Mutating a minibinder against the bocaparvovirus NS1 helicase domain

The starting design is a 66-residue, three-helix minibinder that rests mainly through its second and third helices on the SF3 helicase domain of initiator protein NS1 from Primate bocaparvovirus 1. All structures and effects described here are computed predictions about the interface, not measurements.

Target sequence: NPLAVGHALCCVLNKQFGKQNTVCFYGPASTGKTNMAKAIVQGIRLYGCVNHLNKGFVFNDCRQRLVVWWEECLMHQDWVEPAKCILGGTECRIDVKHRDSVLLTQTPVIISTNHDIYAVVGGNSVSHVHAAPLKERVIQLNFMKQLPQTFGEITA

Starting design: SNYSPEIKELIRLYRIFAKKGDEDNALSAYYMIDILKGVQKGSEETKELFSFIARGLIEILQEKQN

This is the structural model for those sequences.
């Protein structure tokens, strides 16, 4: 439902949906999800990225941004608790490398990923304990790999 | 055609990438066309936002068309 999709994305980007502060473009490779996420965040320009390689400080680049892009999101036990705050738009304090924590104000999040973000990984285990609270915060849009057979109807 | 300039350009880009078999770029154009048509019935705020986003996608795809 393209009108519903457009409305939902507009409301999230304008901070109108409270705890539903995140849109997730979920799907396999080559489905257009990254281009869509990129168009949004690059159009806004002032965006931050979540960096899984920035051990202990994965949200450091999210401060003072208009939108956060979480590409290839994998939910890990190391960051799931601050992630719940950020994805839910709760003002929260995040750790900054070599500094006191800073306040992160409500910032819309765009996720593009092929991972099940509701399955939290850590050590040798996978946990779904956080699935319900994560689903409360995330509007998931599934990207399929098939081109519609009726594309000409859109152009007519 | 009554399509906006953004929809017209996305259709052109879709055809280029679909002919090449580039599913990633073709599908992104297809989904944006679908959204742009859908939001025409929505608020002015929603329409303006997606016109803006569509121009961003067009720039991304135009860089890749050659």
């Amino acid at each position: 439902n393209p009108l519903a999709v457009g409305h939902a994305l507009c409301c999230v980007l304008n901070k109108q949906f409270g705890k539903q502060n995140t849109v997730c473009f979920y799907g396999p490779a080559s489905t257009g999800k990254t281009n869509m996420a990129k168009a949004i965040v690059q159009g806004i320009r002032l965006y931050g990225c979540v960096n899984h390689l920035n051990k202990g400080f994965v949200f450091n680049d999210c401060r003072q941004r208009l939108v956060v892009w979480w590409e290839e999101c994998l939910m890990h036990q190391d960051w799931v608790e601050p992630a719940k705050c950020i994805l839910g738009g709760t003002e929260c304090r995040i750790d900054v490398k070599h500094r006191d924590s800073v306040l992160l104000t409500q910032t819309p999040v765009i996720i593009s990923t092929n991972h099940d973000i509701y399955a939290v990984v850590g050590g040798n285990s996978v946990s779904h304990v956080h699935a319900a609270p994560l689903k409360e915060r995330v509007i998931q849009l599934n990207f399929m790999k098939q081109l519609p057979q009726t594309f000409g109807e859109i152009t007519a | 055609s009554n399509y906006s300039p953004e929809i017209k350009e996305l259709i052109r880009l879709y055809r280029i990438f679909a002919k090449k078999g580039d599913e990633d770029n073709a599908l992104s154009a297809y989904y944006m066309i679908d959204i742009l048509k859908g939001v025409q019935k929505g608020s002015e705020e929603t329409k303006e936002l997606f016109s803006f986003i569509a121009r961003g996608l067009i720039e991304i795809l135009q860089e890749k068309q050659n």

On binder helix 2, Asp24, Ser28 and Tyr31 hydrogen bond to the target's Gly32, Asn35 and Met144, respectively. Helix 3 lays hydrophobic side chains against the target's helices, while Tyr14 of helix 1 meets target Phe151. Each variant mutates the template, meaning the best binder so far.

1. Asp34 to Ser, Gly38 to Ala and Phe50 to Leu together are predicted to boost binding. Ala38 packs against target Pro2 and Leu3, which glycine only grazes, and Ser34 stays on Pro2. Leu50 keeps target Gly6 but gives up Leu9. The added methyl may improve the fit, though no mutation is isolated. All three enter the template.

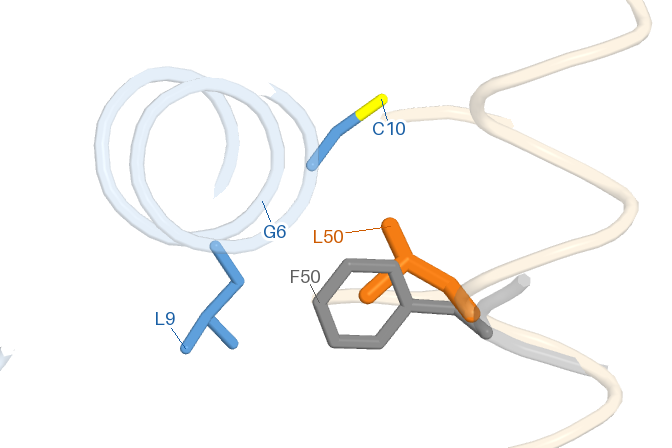
Phe50 to Leu beside target Gly6, Leu9 and Cys10, with the old side chain gray, the new one orange and target residues blue. The close-ups each come from a single predicted structure, whose polar contacts are dashed; the text goes by what most predictions agree on, which may be fewer bonds.

2. Tyr3 to Trp with Leu57 to Asp is strongly disfavored by the calculation. In the template, Tyr3 touches target Ala156 and Leu57 touches target Asn35. The variant cannot be placed reliably, so its contacts are unknown. A charge on the hydrophobic face of helix 3 is a plausible cause.

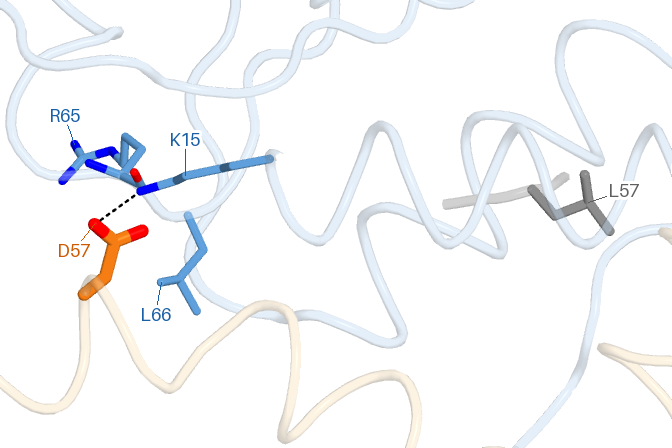
Leu57 to Asp, with the old binder overlaid on the new pose, near target Lys15, Arg65 and Leu66.

3. The variant carrying Tyr3 to Asp and Leu27 to Val underperforms in silico. The shorter Val27 holds target Thr31 and Leu147 but misses Lys145, and Asp3 leaves target Ala156. Binder Tyr31 also loses its hydrogen bond to target Met144. Leucine's reach may suit these loops better.

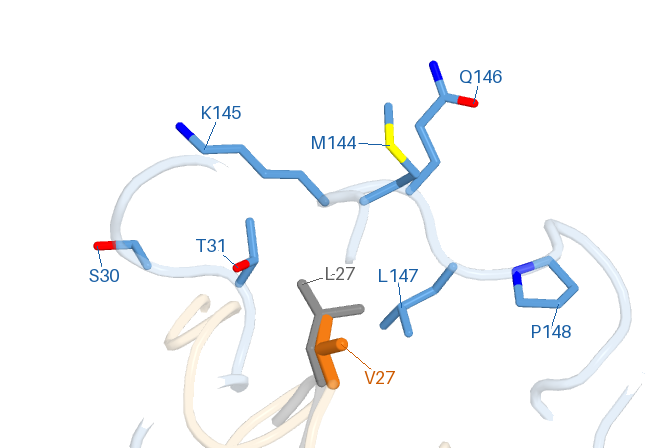
Leu27 to Val among target residues including Thr31, Lys145 and Leu147.

4. Glu45 to Ile and Gly56 to Ala are predicted to stabilize the complex. Ala56 settles against target Ala39, which glycine hardly reaches. Ile45 only brushes target Asn14, replacing a glutamate with no lasting contact in the template. Alanine's methyl and its preference for helices offer a likely explanation. Both mutations are kept.

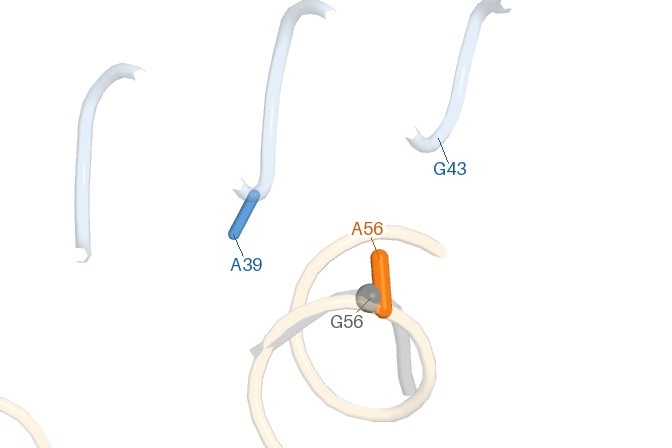
Gly56 to Ala next to target Ala39 and Gly43.

5. Combining Tyr3 to Leu, Tyr14 to Val and Ile35 to Gln is predicted to be severely damaging. Gln35 retains target Val5 but loses Pro2, Val14 retains target Phe151 but loses Ile154, and Leu3 meets target Thr155. A polar amide probably fits poorly in the nonpolar patch that Ile35 covers, although the other mutations may contribute.

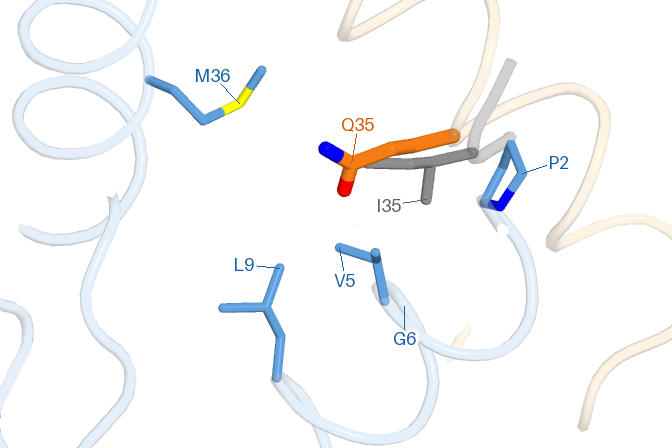
Ile35 to Gln amid target Pro2, Val5, Gly6, Leu9 and Met36.

6. Tyr31 to Lys plus Ala56 to Phe is predicted to diminish binding sharply. Lys31 preserves the contacts with target Phe143 and Met144 and adds a hydrogen bond to the target's Thr31 backbone. Phe56 extends from target Ala39 to Gly43. Yet binder Ser28 and Thr46 lose packing against target Gly32 and Cys10. The ring may wedge the helices apart, or lysine's charge may be costly to bury.

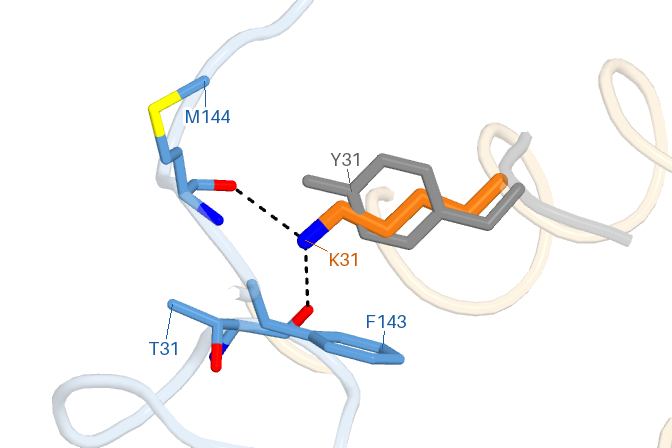
Tyr31 to Lys beside target Thr31, Phe143 and Met144.

7. With Tyr14 to Arg, Ala38 to Gly and Leu50 to Phe, the design underperforms by a wide margin in silico. The binder shifts position. Gly38 trades packing on target Pro2 and Leu3 for a backbone hydrogen bond to His7, Phe50 loses target Gly6, and Arg14 keeps only target Ile154. Undoing two mutations from variant 1 may be what unseats it.

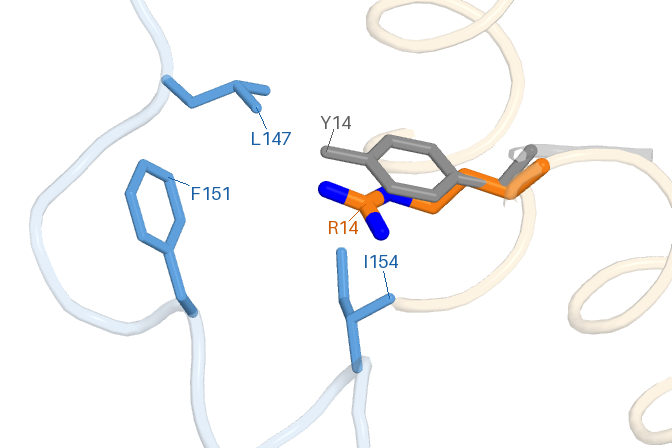
Tyr14 to Arg near target Leu147, Phe151 and Ile154.

8. Arg15 to Thr and Glu23 to Lys are predicted to be tolerated, with little net effect. Thr15 moves from target Thr155 to Phe151. Where glutamate only skims the target, Lys23 hydrogen bonds to target Gln146 and touches Leu147. Losses elsewhere, including binder Ile53 on target Ala39, may offset this. The template stands.

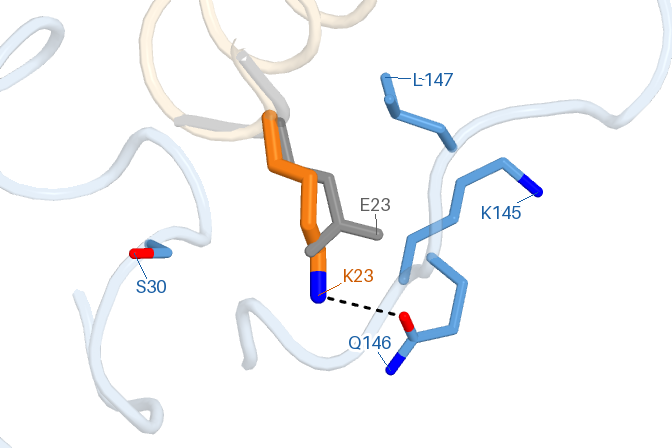
Glu23 to Lys with target Ser30, Lys145, Gln146 and Leu147.

9. Tyr31 to Ser with Phe52 to Trp is neither favored nor disfavored by the calculation. Ser31 loses the hydrogen bond to target Met144 and most of the contact with Phe143, while Trp52 leaves target Gly43 and Ile44. New contacts between the binder's N-terminus and target Ile154 and Thr155 may compensate. Neither mutation is retained.

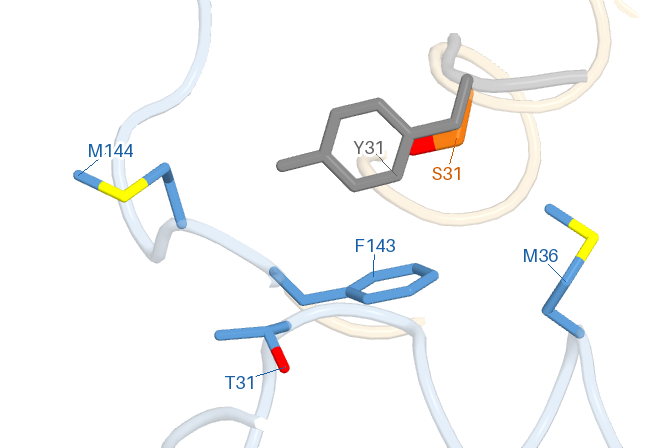
Tyr31 to Ser near target Thr31, Met36, Phe143 and Met144.

10. Tyr14 to Phe and Lys64 to Gln leave predicted binding about level. Phe14 still covers target Phe151 and Ile154, suggesting that the hydroxyl is dispensable. Gln64 gives up a hydrogen bond to target Asn35 but removes a positive charge near target Lys38, possibly an even trade. The template is unchanged.

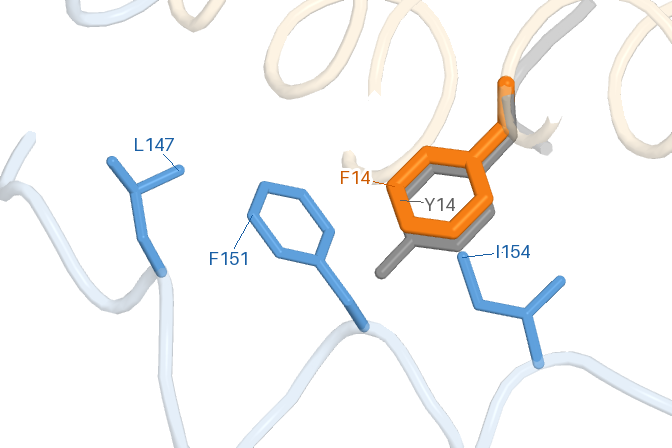
Tyr14 to Phe alongside target Leu147, Phe151 and Ile154.

11. Asn25 to His with Lys64 to Tyr performs much like the template in silico and is not adopted. Both positions lose their hydrogen bonds to target Asn35, as does binder Ser28. These bonds may be worth little because water competes for them, or new bonds to the target's Ile154 and Thr155 backbone may make up the difference.

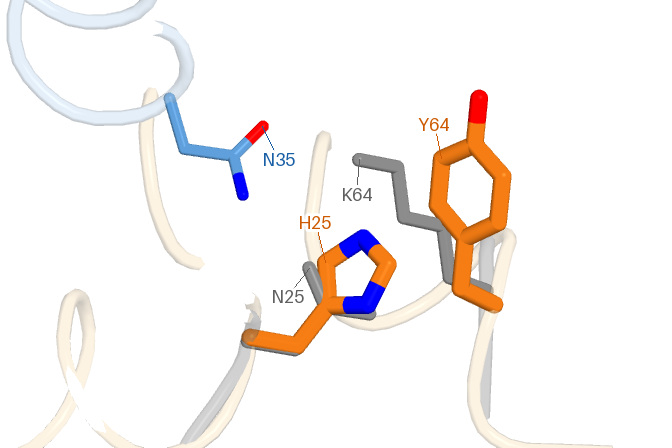
Asn25 to His and Lys64 to Tyr around target Asn35.

12. Ser51 to Lys and Phe52 to Ile are predicted to be advantageous. Position 51 has no consistent target contact before or after, and Ile52 keeps target Gly43 while dropping Ile44. These local contacts do not explain the gain, though a salt bridge appears elsewhere between binder Glu23 and target Lys145. This variant becomes the template.

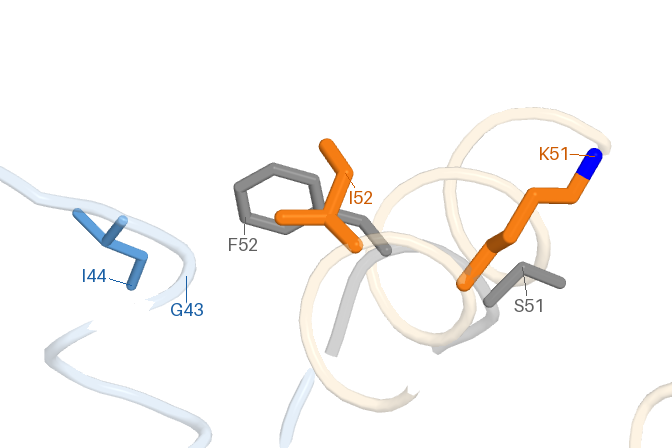
Phe52 to Ile and Ser51 to Lys, shown with target Gly43 and Ile44.

13. Ile53 to Ser plus Ala56 to Gly is predicted to destabilize the complex. Both original residues press on target Ala39. Afterward, Ser53 holds only target Ile40 and Gly56 makes only glancing contact. Less nonpolar cover and a more flexible helix are reasonable explanations, consistent with variant 4.

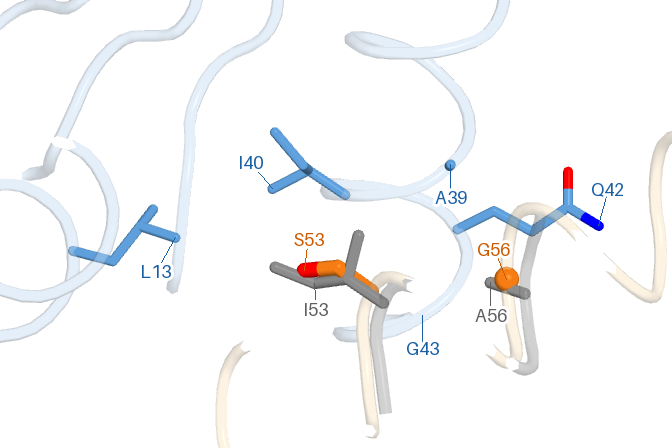
Ile53 to Ser and Ala56 to Gly facing target Leu13, Ala39, Ile40, Gln42 and Gly43.

14. Tyr3 to Phe with Tyr14 to Arg is predicted to be roughly neutral, so the template stays. Phe3 loses a faint touch on target Thr155 and Ala156, and Arg14 leaves target Ile154. Neither tyrosine seems essential, which points to the reversions at positions 38 and 50 as the likelier problem in variant 7.

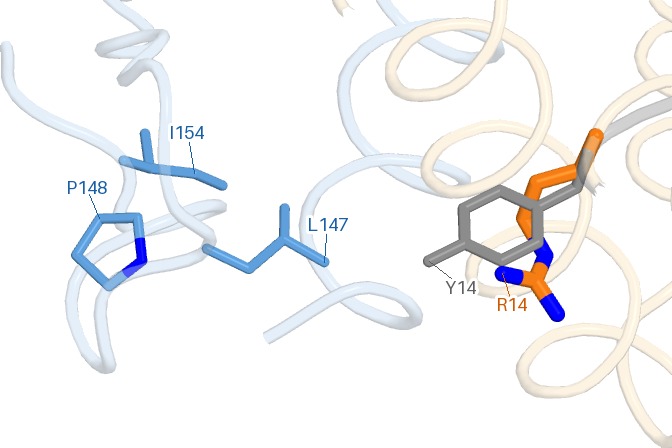
Tyr14 to Arg with target Leu147, Pro148 and Ile154.

The best design overall is variant 12, which far outperforms the starting design in silico and has a confidently predicted interface. It carries Asp34 to Ser, Gly38 to Ala, Glu45 to Ile, Phe50 to Leu, Ser51 to Lys, Phe52 to Ile and Gly56 to Ala.

Final design: SNYSPEIKELIRLYRIFAKKGDEDNALSAYYMISILKAVQKGSEITKELLKIIARALIEILQEKQN

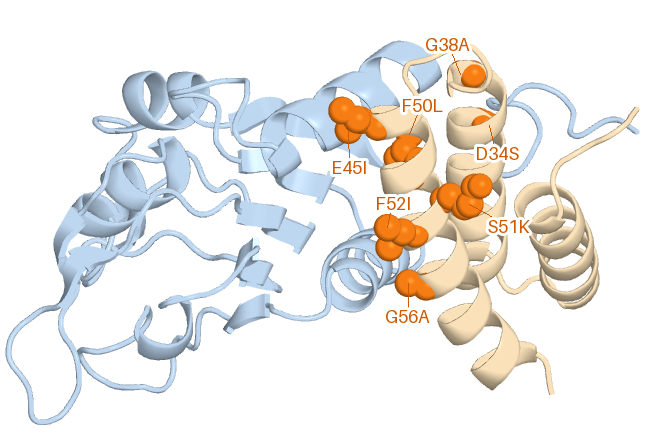
The whole final complex, with the target pale blue, the binder pale orange and side chains that differ from the start as orange spheres.

For this target, the predictions favor a close-fitting nonpolar face, although grouped mutations make each preference an inference. Binder Ile35 and Ala38 cover the region around target Pro2, binder Leu49 and Leu50 meet target Cys10, and binder Ile53, Ala56, Leu57 and Ile60 surround target Ala39. Favored designs have alanine at 38 and 56 and medium aliphatic side chains at 50 and 52. Against the target's loops, they keep Leu27 and the hydrogen-bonding Asp24, though the latter is never varied.

Binder positions 14, 23, 25 and 64 appear more forgiving, and 31 accepts serine in one combination. The predictions argue against polar or charged residues at 35, 53 and 57, a shorter side chain at 27, glycine at 38 or 56, and the pairing of lysine at 31 with a bulky ring at 56.